User: How does this starting nanobody sit on its target, a DUF3263 domain-containing protein from Rhodococcus?

Target: MNETNFNYMITFAKKWRHRGGGSGEDILVEFGLSQAEYFRQLQMILDERVGAASDLPPDLRHELRSICSARLLRQTPQQYSQ

Nanobody: EVQLQESGGGLVQAGGSLRLSCAASGRTSSINFVGWFRQAPGKEREFVAEIWGIVDLTYYADSVKGRFTISRDNAKNTVYLQMNSLKPEDTAVYYCAADDGDNFSLAYWGQGTQVTVSS

Predicted starting complex, target first:
């Protein structure tokens, strides 16, 4: 994933942050990624401050990072249902 | 299928308080988050507050921070919006909404409850 795609992933996250971080269908349409993969990549981008993530206000970066954690926690229970 | 029913709206003087309720029924265990939204005549629906079910996260629009508090009672499957220090600009129809569980899409909406704040 190049830096231009990372910037777009951040723009998408900012747009949808008050609607759960973006629906799984929108993520698939926009990025061709599963929800789990999108939020794993977004988490990495935020933690490493890659591209536009380096310029995010601290409060906004924290909010987006918290959404990543919440979305990834929801994905993890699927692995234990067997 | 989830059904949402708002209650608690009404007419109140500026500076007053109201508590809105959003009672959920049906397949409520799959809900990841519940949000409150509002729409004034001639304006787009705007975000007010949200609360997540399995993590302790709440978020507020800047215009309501410090005045509104969102909370939940899991035993009653009910989310509340406590609205204090109300202003005329808070006048709107208030809607609660819940996600579909699988896609985090706001799929379920209540019918709305009117809040009117007079000077």

Reply: All structures and binding effects here are computed, not measured, and may be mistaken. Numbering is sequential along each chain.

The binder's Phe33, Phe37, Phe47, Glu50 and Leu106 gather around the target's His18–Gly20 loop. Binder Trp52 bridges that loop and a target helix, which Leu57, Tyr59 and Phe104 also touch. In CDR3, Asn103 forms a backbone hydrogen bond with target Gly24.

User: What does p.Ile54Ala/p.Asn103Asp do? Ile54 grazes target Leu73 and Arg74, and Asn103 holds target Gly24.

Reply: Predicted affinity is about unchanged, so the starting design stays. Ala54 makes no lasting contact. Asp103 adds hydrogen bonds to the backbone of target Gly24 and Glu25, perhaps offset by repulsion from Glu25's like charge.

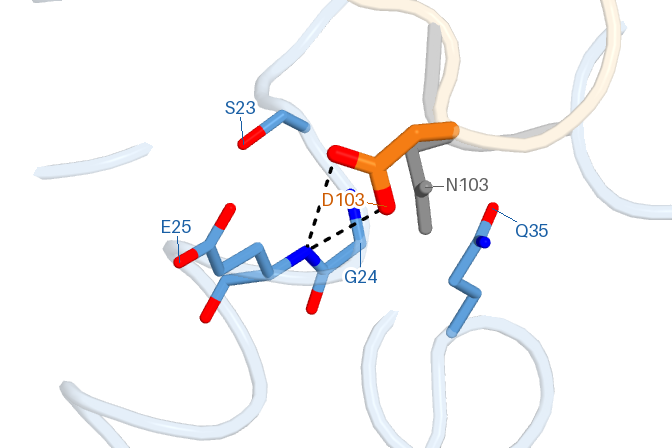
Mutation p.Asn103Asp, old side chain gray and new orange, with target Ser23, Gly24, Glu25 and Gln35 blue. Each close-up shows one of several predicted models, with close polar atoms joined by dashes; a bond that most other predictions lack is treated as absent in the text.

User: And p.Leu57Pro/p.Leu106Asn? These leucines rest against target Ser66 and Arg19, respectively.

Reply: This mutant is expected to be a far weaker binder and has no reliable placement. Proline may distort CDR2, or asparagine may remove useful nonpolar surface.

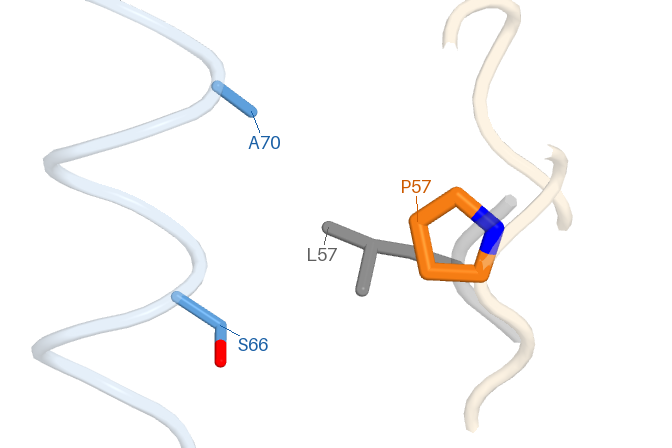
Mutation p.Leu57Pro on the earlier pose, with target Ser66 and Ala70.

User: What about p.Ile54Leu/p.Asp56Pro? Ile54 is peripheral, and Asp56 has no stable partner on the target.

Reply: The pair is predicted to be harmless but brings no gain and is not kept. Neither new residue steadily touches the target, which may explain the tolerance.

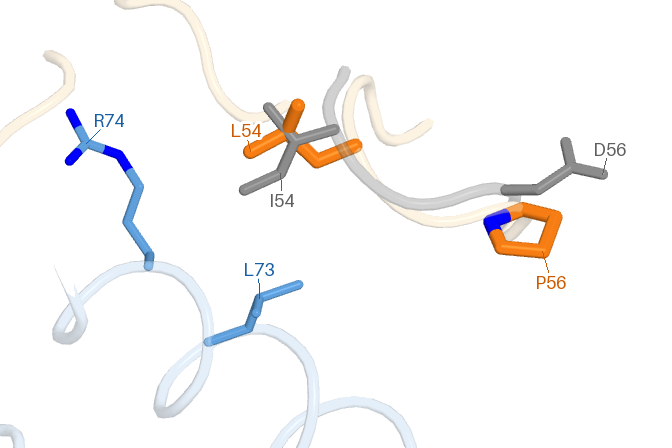
Mutations p.Ile54Leu/p.Asp56Pro with target Leu73 and Arg74.

User: Phe33 lies against target Arg19 and Gly20. How does p.Phe33Met fare?

Reply: Predicted affinity falls sharply, and the pose becomes uncertain. Methionine is also hydrophobic, so the flat, rigid ring probably matters against this loop.

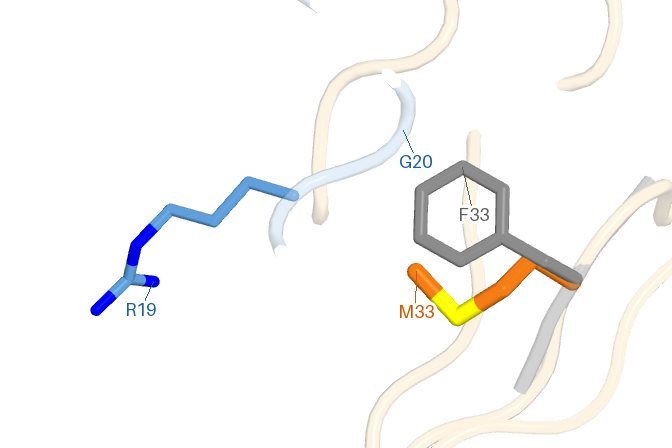
Mutation p.Phe33Met on the earlier pose, with target Arg19 and Gly20.

User: What of p.Asn32Glu/p.Phe33Lys, replacing that ring and a hydrogen bond partner of target Arg74?

Reply: It is much less likely to bind, by the model, and finds no convincing pose. Lysine beside target Arg19 may be repelled, though the mutations' effects cannot be separated.

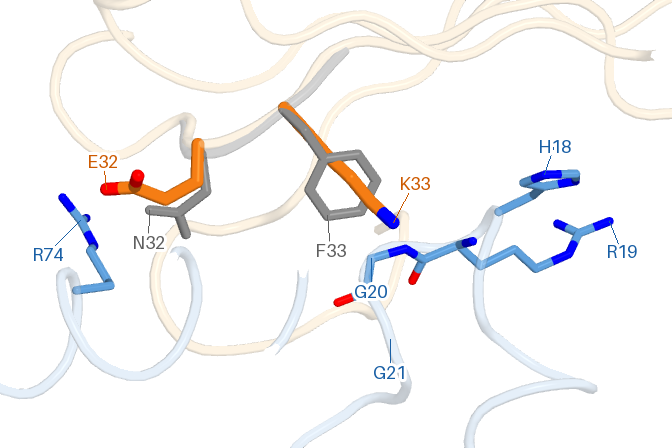
Mutations p.Asn32Glu/p.Phe33Lys on the earlier pose, with target Arg19, Gly20 and Arg74.

User: In p.Glu50Ser/p.Phe104His, Glu50 starts against target His18, and Phe104 against target Arg71 and Arg74. What happens?

Reply: The mutant scores far below the start, with no dependable placement. Both mutations plausibly reduce packing, serine being short and histidine more polar than phenylalanine.

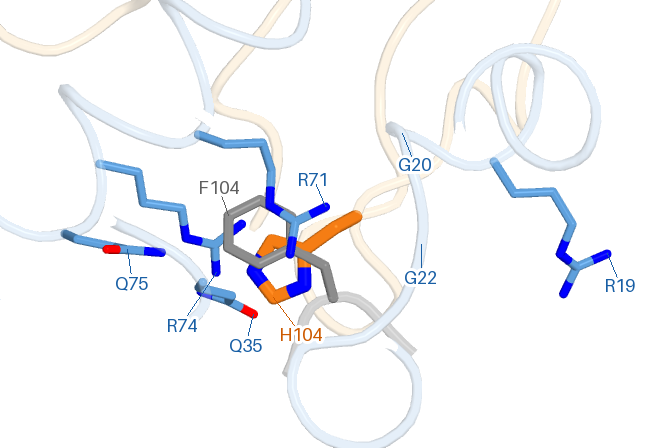
Mutation p.Phe104His with target Gln35, Arg71 and Arg74.

User: And p.Ile54Ala alone, trimming the light touch on target Leu73 and Arg74?

Reply: It scores about level with the start, which stays. Ala54 has no steady contact, suggesting that touch is dispensable.

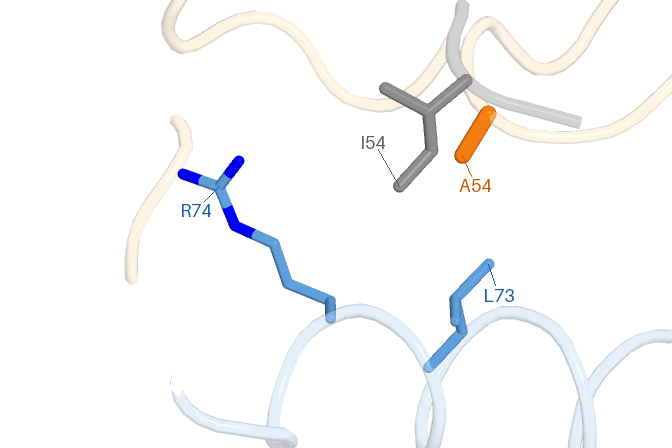
Mutation p.Ile54Ala with target Leu73 and Arg74.

User: How about p.Ser30Gln/p.Ile54Leu? Ser30's backbone hydrogen-bonds to target Arg74, which Ile54 brushes.

Reply: Predicted affinity drops steeply, leaving no trustworthy pose. Leu54 is tolerated in an earlier pair, so suspicion falls on Gln30, although it is not isolated.

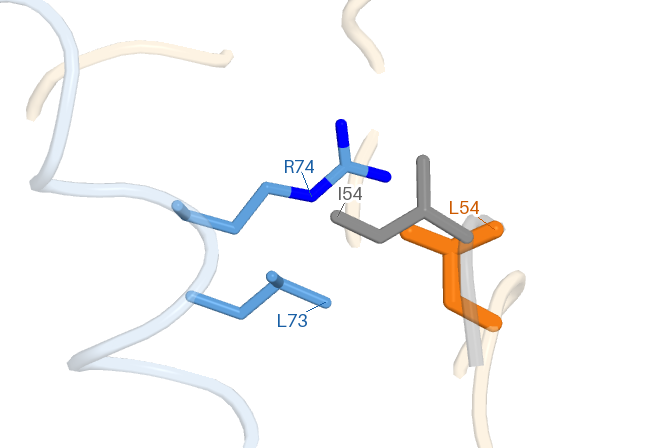
Mutation p.Ile54Leu with target Leu73 and Arg74.

User: What does p.Glu50Tyr do, where Glu50 meets target His18?

Reply: It is expected to be a stronger binder and becomes the best design so far. Tyr50 touches target His18 and Glu63 and hydrogen-bonds to the latter, while binder Asn103 gains bonds to the backbone of target Gly24 and Glu25. A neutral ring probably fills this space better and avoids repelling Glu63.

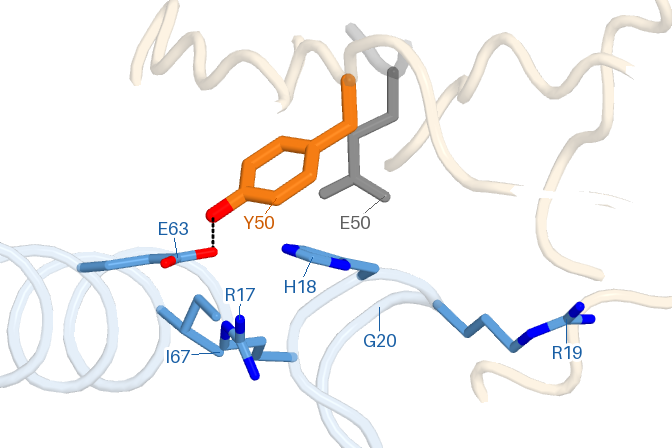
Mutation p.Glu50Tyr with target His18, Glu63 and Ile67.

User: With Tyr50 kept, what about p.Asp102Gly/p.Ser105Gly? Asp102's backbone bonds to target Gln35, and Ser105 skims target Ser23.

Reply: This scores far below the best design so far and cannot be placed reliably. Two glycines may leave CDR3 too flexible.

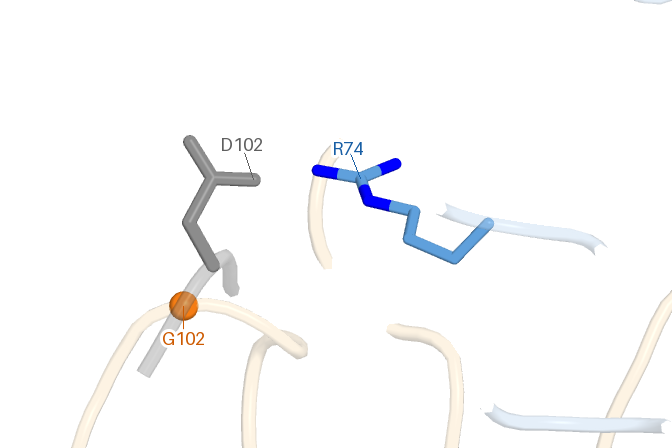
Mutation p.Asp102Gly on the earlier pose, with target Arg74.

User: And p.Phe33Thr/p.Tyr59Arg? Phe33 covers target Arg19 and Gly20, while Tyr59 touches target Glu63 and bonds to its backbone.

Reply: By the model, binding is much less likely, and no clear pose emerges. Arginine could in principle pair with Glu63, but losing two aromatic surfaces probably costs more.

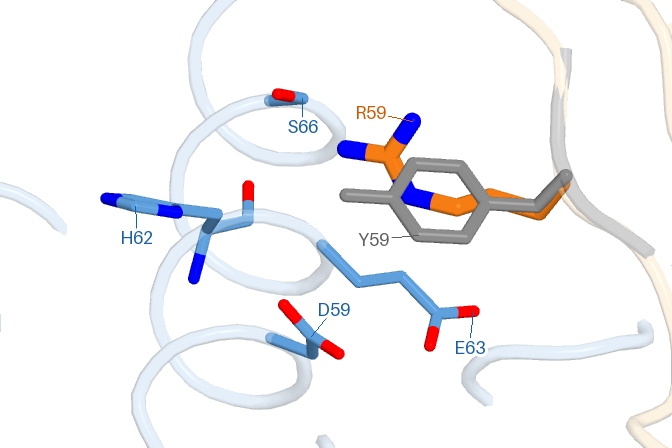
Mutation p.Tyr59Arg on the earlier pose, with target His62, Glu63 and Ser66.

User: Asn32 leans on target Arg74, and Gly101 has no regular contact. What follows from p.Asn32Leu/p.Gly101Leu?

Reply: A far weaker binder is expected, with its placement unresolved. Position 32 may need polarity, or CDR3 may need a bend that glycine allows.

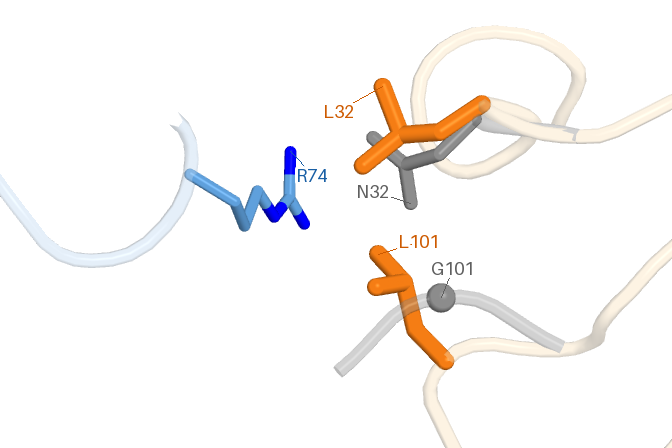
Mutations p.Asn32Leu/p.Gly101Leu on the earlier pose, with target Arg74.

User: What about p.Tyr59Phe, removing the hydroxyl that bonds to target Glu63's backbone?

Reply: Predicted affinity rises, and Phe59 is carried forward. Its ring contacts target Glu63 and Ile67. Binder Tyr50 trades its bond to Glu63 for bonds to the backbone of target Arg17 and Gly20. Losing the hydroxyl seemingly lets both rings settle better.

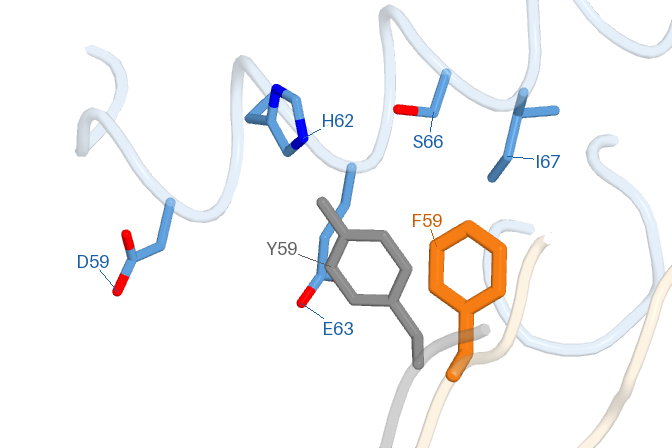
Mutation p.Tyr59Phe with target Glu63, Ser66 and Ile67.

User: Tyr50 now nestles against target Arg17, His18 and Gly20. What does p.Tyr50Ser do?

Reply: It scores below the best design so far. Ser50 keeps no stable contact, presumably being too short to reach the loop.

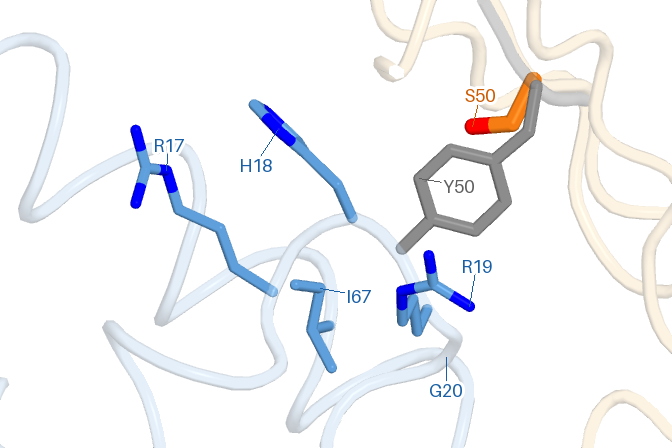
Mutation p.Tyr50Ser with target Arg17, His18 and Gly20.

User: And p.Asp56Pro/p.Asn103Asp? Asp56 lacks a steady contact, while Asn103 bonds to the backbone of target Gly24 and Glu25.

Reply: Predicted affinity falls a long way, although each mutation appears in an earlier harmless pair. Pro56 stays unengaged, and Asp103 keeps those bonds, close to Glu25's negative charge. Binder Tyr50 loses target Gly20, and Phe59 loses target Ile67, so proline may be shifting CDR2.

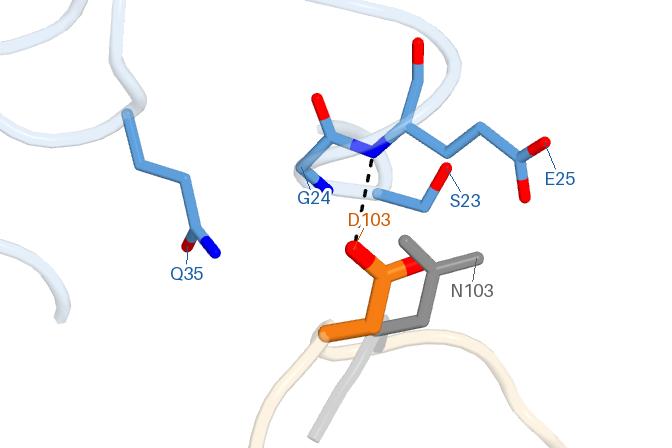
Mutation p.Asn103Asp with target Ser23, Gly24 and Glu25.

User: How does p.Ile54Glu/p.Phe104Thr fare? Here Ile54 contacts target Leu73, and Phe104 target Arg71.

Reply: The model makes it far less likely to bind, with no settled pose. Losing the ring against Arg71 is a plausible cause, though a charge at 54 could contribute.

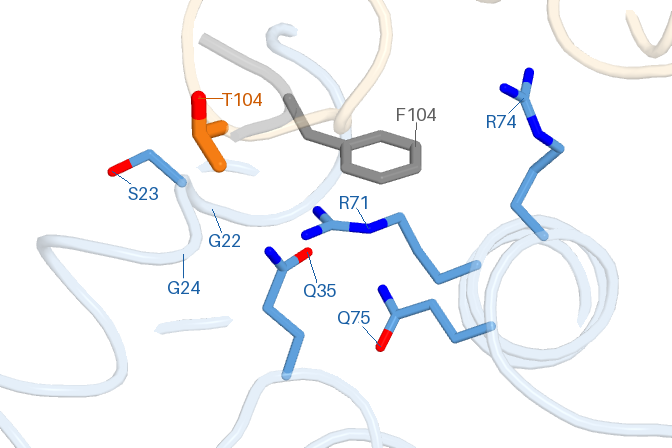
Mutation p.Phe104Thr on the earlier pose, with target Gln35, Arg71 and Arg74.

User: What of p.Gly53Leu/p.Asn103Asp? Gly53 has no persistent contact, and Asn103 holds the backbone of target Gly24 and Glu25.

Reply: The pair is predicted to be helpful, and both mutations are kept. Leu53 makes no steady contact, while Asp103 retains the bonds and lies against target Ser23 and Gly24. Asp103 does the same in mutants that bring no gain, so contacts do not explain this result. Leucine might steady CDR2.

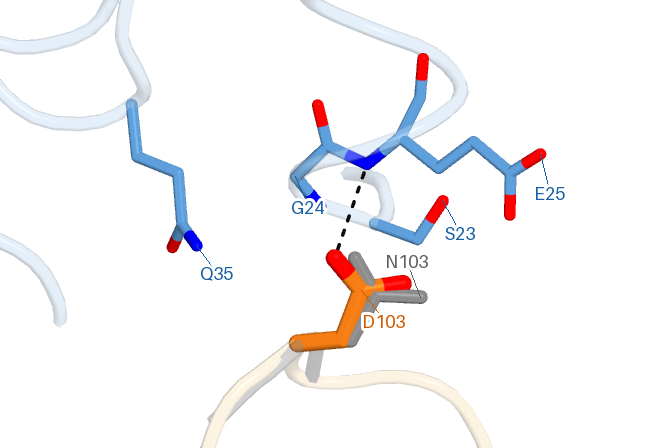
Mutation p.Asn103Asp with target Ser23, Gly24, Glu25 and Gln35.

User: And p.Phe59Arg/p.Phe104Asp? Phe59 meets target Glu63 and Ile67, and Phe104 meets target Gln35, Arg71 and Arg74.

Reply: It is expected to be a much weaker binder, without a credible pose. Complementary charges apparently cannot replace the packing of both rings.

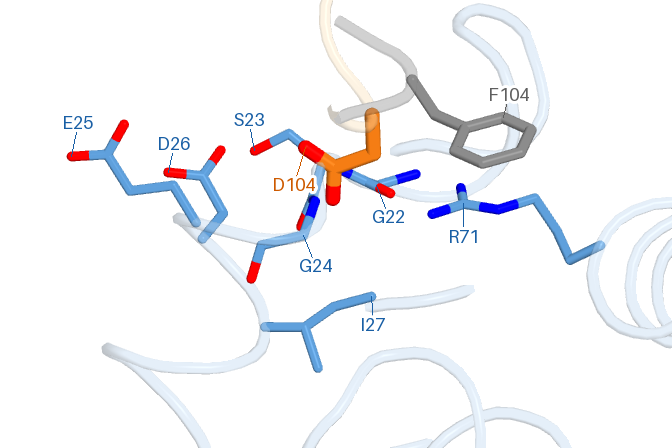
Mutation p.Phe104Asp on the earlier pose, with target Gly24, Glu25 and Arg71.

User: Which design is best overall?

Reply: The one carrying p.Glu50Tyr/p.Gly53Leu/p.Tyr59Phe/p.Asn103Asp, which scores far above the start and has a confidently predicted interface.

Sequence: EVQLQESGGGLVQAGGSLRLSCAASGRTSSINFVGWFRQAPGKEREFVAYIWLIVDLTFYADSVKGRFTISRDNAKNTVYLQMNSLKPEDTAVYYCAADDGDDFSLAYWGQGTQVTVSS

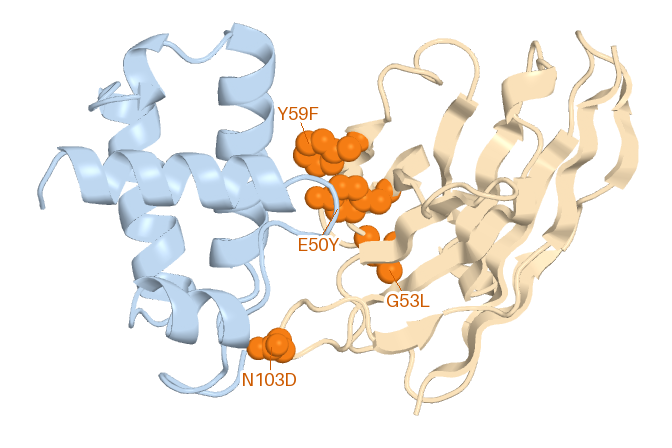
The final complex, target pale blue and binder pale orange, with side chains that differ from the start as orange spheres.

User: What does this target want from a binder?

Reply: The predictions favor aromatic side chains: Phe33 against target Arg19 and Gly20, Tyr50 bonding to that loop's backbone, Phe59 against target Ile67, and Phe104 against target Arg71 and Arg74. Binder Phe37, Phe47 and Trp52 also contribute contacts but are never varied. Position 103 suits Asn or Asp for bonding to the backbone of target Gly24 and Glu25, with Asp favored only alongside Leu53. Position 54 tolerates alanine.

The predictions disfavor methionine at 33 and serine at 50. From paired mutations only, they also argue against swapping interface rings for charged or small polar residues, adding glycines to CDR3, and placing proline at 57, or at 56 once Tyr50 and Phe59 are present.